# A nanobody against a DUF2653 family protein from Priestia

A histidine on one of the target's helices lay between a tyrosine and an arginine from two different loops of the starting nanobody. It marked one side of the binding site on this DUF2653 family protein from Priestia. The changes in binding described here, like the structures behind them, came from a computer model's assessment of predicted interfaces and were not measured.

Target sequence: MMEIKFNEQNVHDSVCEYIAYHEKNVSPYEVSVELCTDDFEEFYARVEFGGYEKTIYTKELIEAIHLNLVDKHNFDRNMLKTEVTFAEGEGIIAFVKVERGLSLVK

Starting nanobody: QVQLVESGGGLVQSGDSLRLSCTASGRGFSILDLGWYRQAPGKRRELVADIYSDGIEIYADSVKGRFTISRDNTKDTVYLQMNSLKPEDTAVYYCNAFNRRLNLEYWGKGTQVTVSS

Backbone model:
């Protein structure tokens, strides 16, 4: 069993890639992301691309993180469990638990 | 071609801390995925921690909360800070580097860590 830590930049970049994956004719470099939390400890992102704005919430943040791991690192989407959280001095970060990681034994 | 040299192993008491370092020679450190693996006598070599070139950190459950991996690309060095050491952490610790673009893997010679009760 493994745990993966995403720092705030990793979460931010995952959202950029996620938006580019789902939106026609958008590159991740065109996407501006602001990671946010509210008084109820909900996590969300305000996203801007091509003059268009939208908000994505915790479910979509988790999907973005999973997309990064599945597409870039060959993790099994069904084996990922993710918590998005706030850490003092680090910002909005994530922890991913993995039942069977690709590099558990070499 | 990358060569890896570990340092910082030794004999310590249960509950102590130890910091391992691994310095890479060659070009392209910043694009490497780096990690620490360990092998105890009679056991298979297992992942301890990885850090990807983009800074994503990966930990085996047995060490999470106690061990921290980090990298300094200006010194071509990856570190493993090991806190709250236990006798079951006793092993040879190997530095590993992976170049994902070239699909090439490199291993250090290992450094012994021994934790007495």
């Amino acid at each position: 069993m493994m745990e993966i830590k995403f720092n705030e930049q990793n979460v931010h970049d995952s959202v950029c890639e996620y938006i580019a994956y789902h939106e026609k004719n958008v590159s991740p470099y065109e996407v501006s992301v602001e990671l946010c939390t509210d008084d109820f400890e909900e996590f969300y992102a305000r996203v801007e691309f091509g003059g268009y704005e939208k908000t994505i919430y915790t479910k979509e943040l988790i999907e973005a993180i999973h997309l990064n791991l599945v597409d870039k690192h060959n993790f099994d989407r069904n084996m990922l469990k993710t918590e998005v959280t706030f850490a003092e001095g680090e910002g909005i970060i994530a922890f991913v638990k993995v039942e069977r990681g690709l590099s558990l034994v070499k | 071609q990358v060569q890896l040299v570990e340092s910082g192993g030794g004999l310590v008491q249960s509950g102590d801390s130890l910091r391992l370092s691994c310095t890479a020679s060659g070009r392209g450190f910043s694009i490497l995925d780096l990690g620490w693996y360990r092998q105890a006598p009679g056991k298979r070599r297992e992942l301890v921690a990885d850090i990807y070139s983009d800074g994503i950190e990966i930990y085996a459950d047995s060490v999470k909360g106690r061990f921290t991996i980090s990298r300094d690309n200006t010194k071509d060095t990856v570190y493993l800070q090991m806190n709250s050491l236990k006798p079951e952490d006793t092993a040879v610790y190997y530095c590993n580097a992976f170049n994902r673009r070239l699909n090439l893997e490199y291993w250090g010679k290992g450094t012994q860590v021994t934790v007495s009760s």

Residues are numbered sequentially along each chain, without an antibody numbering scheme, and every substitution was in the nanobody.

The target's histidine was His73. Elsewhere, the nanobody's CDR2 loop ran along the target's N-terminal strand, with binder Glu57 and Tyr59 forming backbone hydrogen bonds to target Lys5 and Glu3. The binder's framework residues Tyr37 and Trp107, along with Glu105 of CDR3, met the target's C-terminal Lys106.

## CDR2 and the target's N-terminal strand

Round 1 combined Y52K, G55R and I56V in CDR2, and the variant was predicted to bind far more weakly than the starting design. Binder Tyr52 had rested against target His73, Gly55 had only grazed Asn10, and Ile56 had packed against Phe6 and Asn10. No reliable binding arrangement emerged afterward, and the loss could not be assigned to any one substitution.

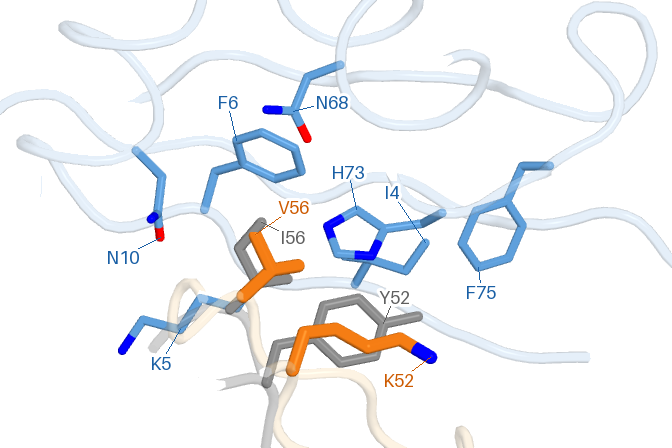
I56V and Y52K near target Phe6, Asn10 and His73, with old side chains in gray, new ones in orange and target residues in blue. In every panel, a dashed line is a polar contact in that particular model; the description keeps to bonds found in a majority of the models.

In round 2, E57L was computed to be about neutral. Binder position 57 kept its backbone hydrogen bond to target Lys5, as might be expected of a bond that uses no side-chain atoms. The leucine also lay against Lys5, and binder Arg100 gained packing on His73, but these additions brought no clear advantage. The starting design remained the best design so far.

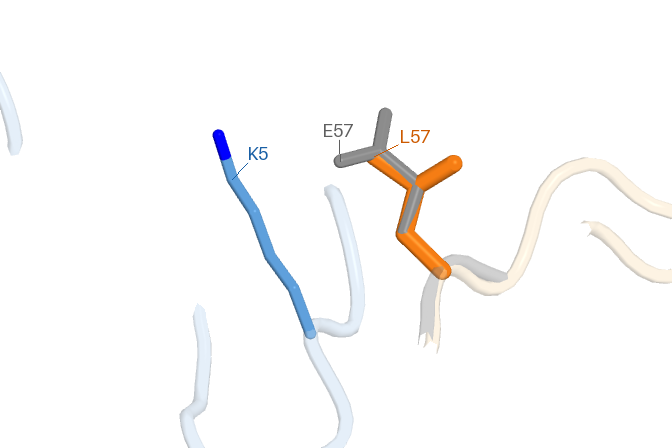
E57L beside target Lys5.

## The helical face and the C-terminal lysine

I56D, R100I and E105D, tested together in round 3, underperformed badly in silico. The first put a charge where binder Ile56 had covered target Phe6. The second removed the CDR3 arginine that hydrogen-bonded to His73 and the Lys72 backbone, and the third shortened the acid paired with Lys106. Burying a carboxylate and losing hydrogen bonds were both plausible costs, but the complex was too uncertain to separate them.

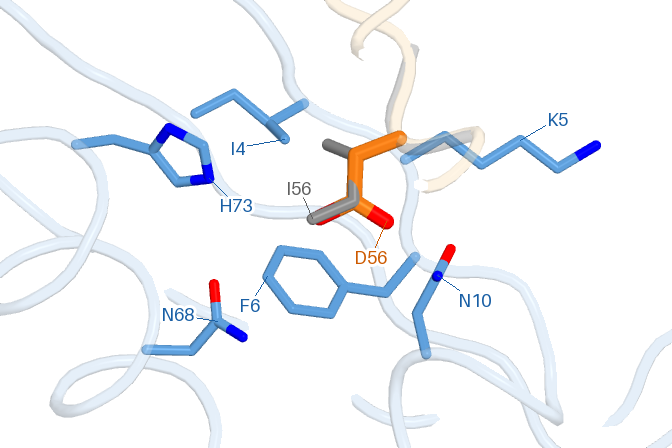
I56D laid onto the earlier design's pose, near target Ile4, Phe6 and Asn10.

Round 4 brought Y52T, D54A and Y59W, a set computed to be strongly unfavorable. Threonine offered much less surface than the binder tyrosine that had met target His73. Alanine and tryptophan replaced residues whose backbones had bonded to target Asn10 and Glu3, respectively. The model could not place this variant convincingly, so the fate of those bonds was unknown.

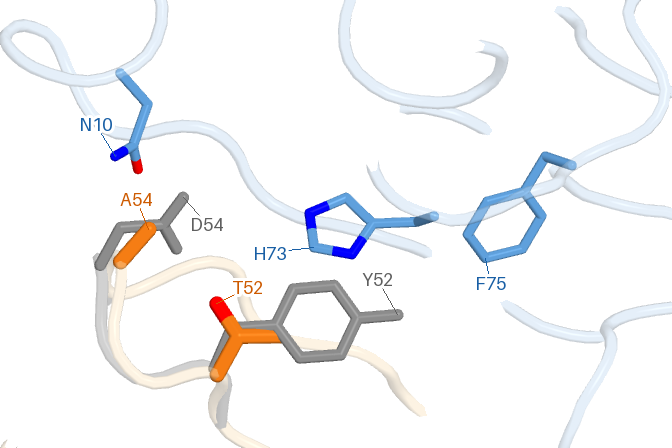
Y52T and D54A laid onto the earlier design's pose, with target Asn10, His73 and Phe75.

With Y52K, Y59D and E105Q in round 5, predicted binding was again much weaker, and no dependable complex formed. The binder lost its ring against target His73, gained an acid near the acidic Glu3, and gave up the charge that had formed a salt bridge with Lys106. Any of these could have contributed.

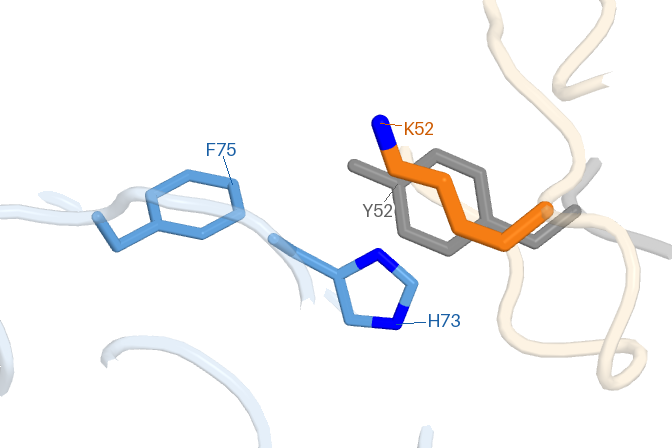
Y52K near target His73 and Phe75.

Round 6 tested Y52E alone, and it underperformed the starting design by a wide margin in silico. The model found no trustworthy position for the nanobody. Tyrosine can lay a broad, flat face against a histidine, which a flexible, charged glutamate cannot reproduce, so the loss of packing on target His73 was a likely cause.

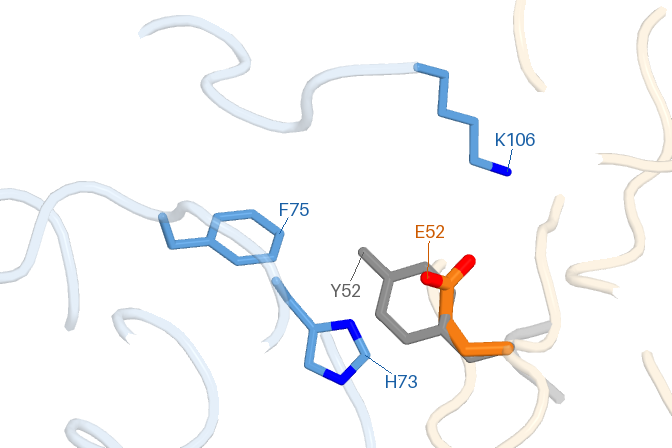
Y52E with target His73, Phe75 and Lys106.

Round 7 joined E57L, N99D and E105D, and the variant was predicted to bind more tightly. Binder Leu57 kept the backbone bond to target Lys5, while position 99 in CDR3 had no persistent target contact before or after. The shorter Asp105 preserved both the packing and the salt bridge with Lys106, and framework Arg45 gained a hydrogen bond to that lysine's backbone.

E57L had been neutral alone, which suggested a role for the CDR3 changes or for the combination, though neither CDR3 change was isolated. All three were carried forward in the best design so far.

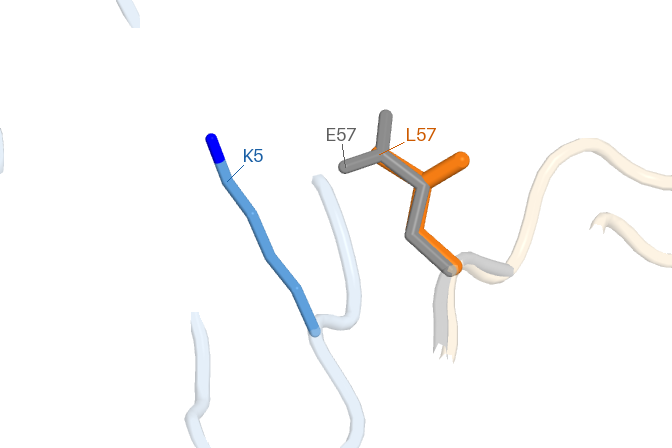
E57L next to target Lys5.

## The CDR2 turn and its neighbors

Y52N, in round 8, was computed to be highly unfavorable relative to the new best design so far, and it left the binding arrangement unresolved. Asparagine is uncharged, so the earlier result with glutamate was probably not just a matter of charge. Both results fitted a need for the binder's large aromatic ring against target His73.

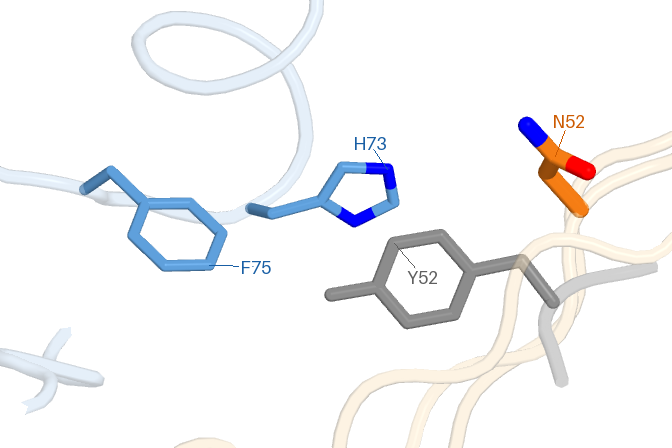
Y52N facing target His73 and Phe75.

Round 9 made the single substitution I56F, which was predicted to bind much more weakly. Binder Ile56 had fitted against target Phe6 and Asn10, where strand and helix come together. Phenylalanine kept the position hydrophobic, yet gave no credible complex. The spot perhaps suited a compact, branched side chain and lacked room for a rigid ring.

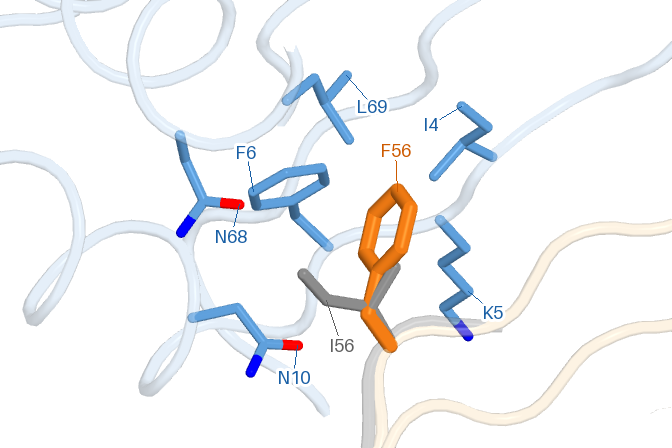
I56F laid onto the earlier design's pose, among target Ile4, Phe6, Asn10 and Asn68.

The round 10 variant carried L57R, Y59L and R100E and underperformed severely in silico. It altered the binder residues whose backbones paired with target Lys5 and Glu3, placing a positive charge beside the lysine. It also reversed the charge of Arg100, which had bonded to the Lys72 backbone and both bonded to and packed on His73. With no settled structure, the damage could not be apportioned.

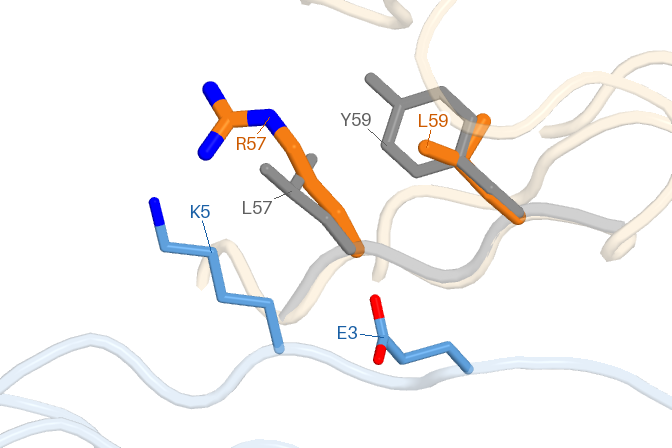
L57R and Y59L along target Glu3 and Lys5.

In round 11, G55R by itself was computed to be very unfavorable, and the nanobody could no longer be positioned reliably. The binder's glycine had made only glancing contact with target Asn10, so lost contacts explained little. Glycine permits backbone angles that other residues resist, and arginine may have distorted the turn or crowded the helix.

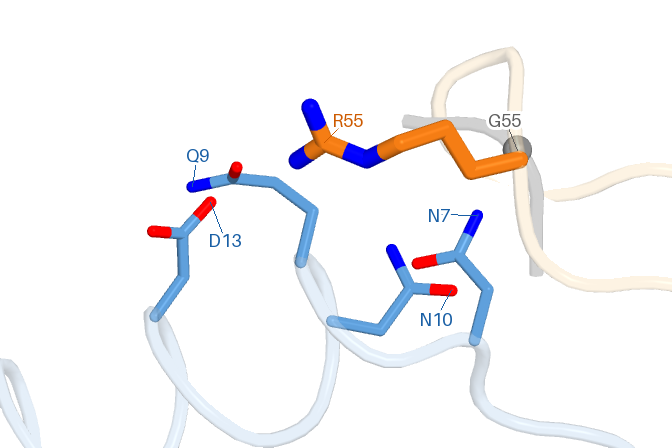
G55R laid onto the earlier design's pose, near target Asn7, Gln9, Asn10 and Asp13.

I56T, L57E and Y59R followed in round 12, with far weaker predicted binding and no well-defined complex. Threonine put a hydroxyl where binder Ile56 had packed on target Phe6, and arginine replaced the tyrosine paired with Glu3. L57E merely restored the starting residue opposite Lys5, making the other two the likelier causes, although neither was tested alone.

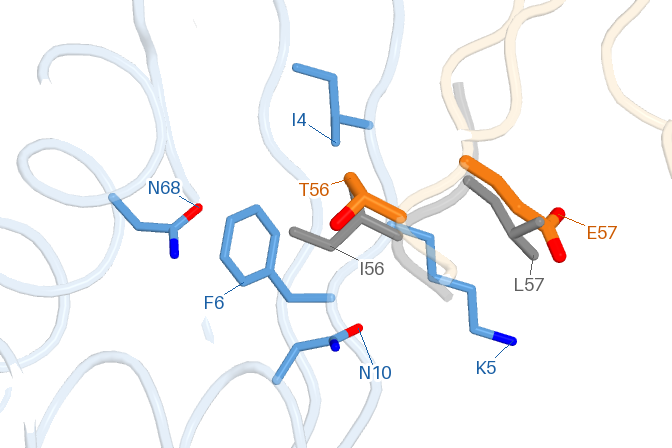
I56T and L57E near target Lys5, Phe6 and Asn10.

## Contacts at His73 and Asn10

Round 13 tried R100L, which underperformed heavily in silico. Binder Arg100 had supplied hydrogen bonds to target His73 and the Lys72 backbone, as well as packing on the histidine. Leucine is shorter and has no side-chain hydrogen-bond donor, which may explain why the model reached no convincing arrangement.

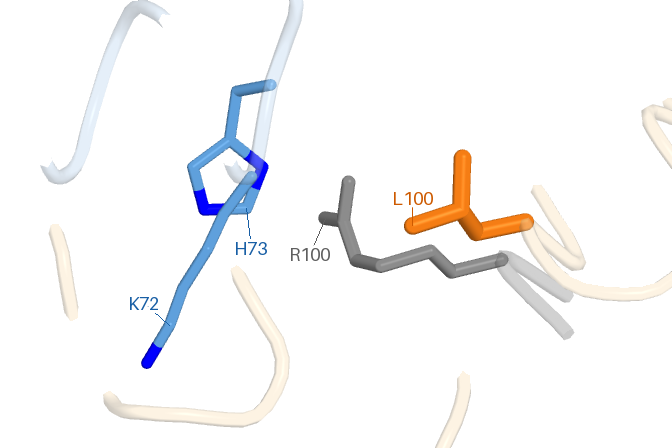
R100L beside target Lys72 and His73.

D54S was computed to be favorable in round 14. The backbone of binder position 54 bonded to target Asn10 both before and after, while Arg100 lost its bond to the Lys72 backbone and was left packing on His73. These contacts did not explain the gain, though a small, neutral side chain may have been easier to accommodate by the helix than a carboxylate. Ser54 was kept in the best design so far.

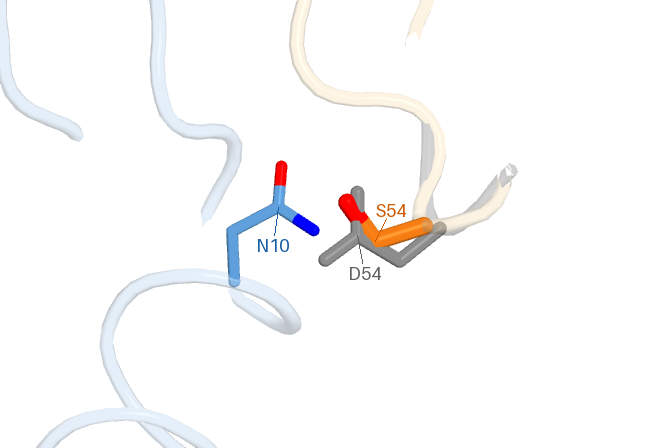
D54S next to target Asn10.

Round 15 combined S54D, I56R and R100W, and predicted binding became far weaker. The substitutions undid the previous gain beside target Asn10, put a long, charged side chain into Ile56's place against Phe6, and set a bulky indole where Arg100 had met His73. The resulting complex was too uncertain to show which mattered most.

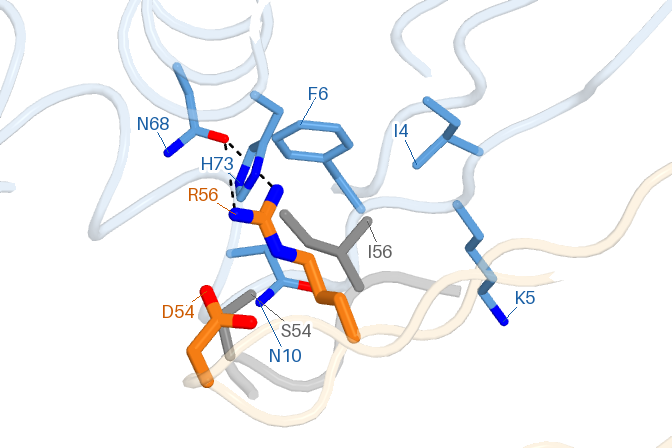
I56R and S54D near target Phe6, Asn10 and His73.

## Along the strand and across to CDR3

In round 16, L57Y was computed to be sharply unfavorable, leaving no dependable structure. Glutamate and leucine had both supported the binder's backbone bond to target Lys5, so the position tolerated quite different chemistries. The larger, stiffer tyrosine may have disturbed the strand pairing, although that bond alone did not account for the result.

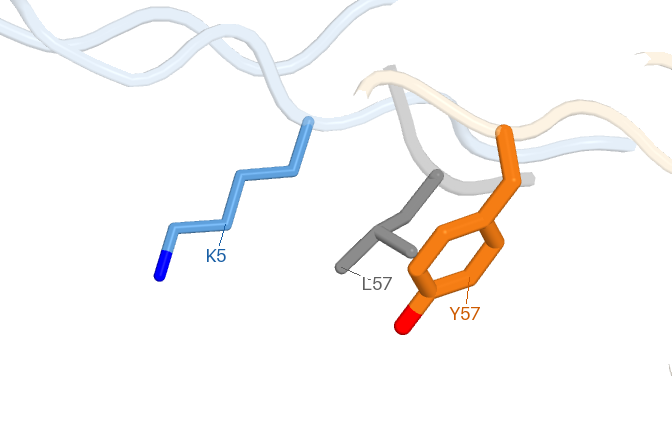
L57Y opposite target Lys5.

I58V, the substitution in round 17, outperformed the best design so far in silico and was carried forward. Binder Val58 packed against target Met2 and Ile4, just as isoleucine had. Valine is one methyl group smaller but remains hydrophobic and well suited to a strand. It may have fitted more comfortably, though the unchanged contacts offered no direct explanation.

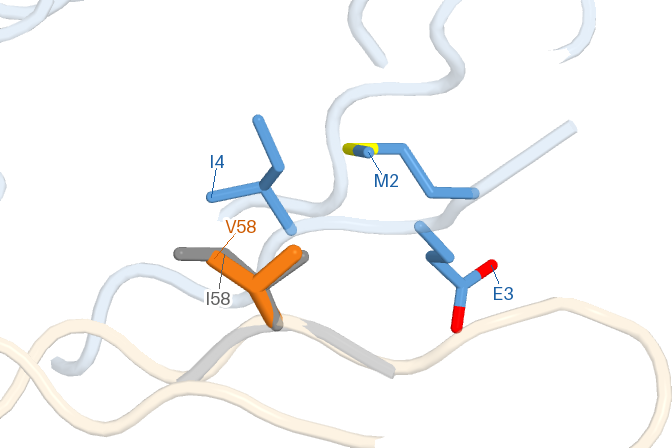
I58V against target Met2, Glu3 and Ile4.

Round 18 returned to R100L in this updated background, and the variant was predicted to bind much more weakly. Binder Arg100 had been packing on target His73, whereas leucine packed on Lys72 instead. Since the arginine's hydrogen bonds were already absent, its reach to the histidine seemed to matter in its own right. Arg100 was retained.

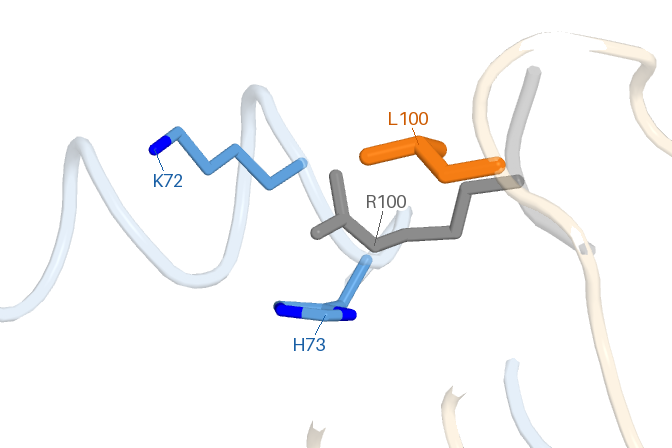
R100L with target Lys72 and His73.

## The assembled interface

The best design overall came from round 17 and carried D54S, E57L, I58V, N99D and E105D. It was predicted to bind far more tightly than the starting nanobody, and its interface was modelled with confidence.

Final nanobody: QVQLVESGGGLVQSGDSLRLSCTASGRGFSILDLGWYRQAPGKRRELVADIYSSGILVYADSVKGRFTISRDNTKDTVYLQMNSLKPEDTAVYYCNAFDRRLNLDYWGKGTQVTVSS

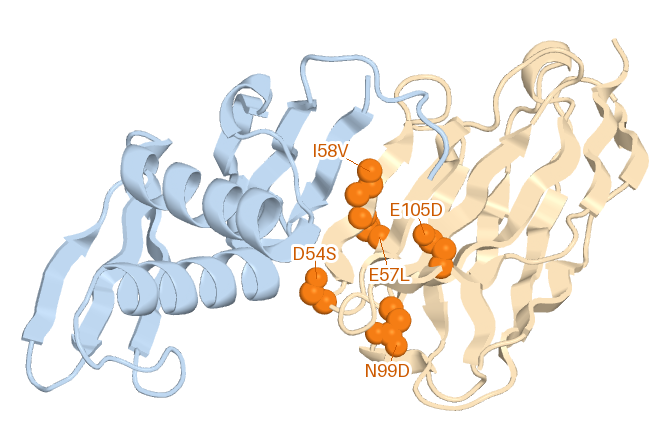
The whole final complex, with the target in pale blue, the binder in pale orange and side chains that differ from the start as orange spheres.

The predictions favored a binder that paired with the target's N-terminal strand, through backbone bonds from Leu57 to Lys5, Tyr59 to Glu3 and Asp61 to Met1. Binder Lys64 added a salt bridge to Glu3, despite lying near the positive Lys97. Compact hydrophobic side chains suited this edge, with binder Val58 on Met2 and Ile4, Leu47 on Met2, and Ile56 on Phe6 and Asn10.

On the helices, the predictions favored the aromatic Tyr52 and long Arg100 against target His73, and a small, neutral Ser54 followed by Gly55 near Asn10. At the target's tail, binder Tyr37 and Trp107 packed on Lys106, Asn96 hydrogen-bonded to it, and Arg45 lay against Val105. Asp99 and Asp105 came from a favorable combination but made no steady contact in the final complex.

The clearest things to avoid in the binder, each computed to be costly alone, were glutamate or asparagine at 52, arginine at 55, phenylalanine at 56, tyrosine at 57 and leucine at 100. Overall, the predictions favored preserving the contacts on His73 and keeping the CDR2 side chains from 54 to 58 modest in size.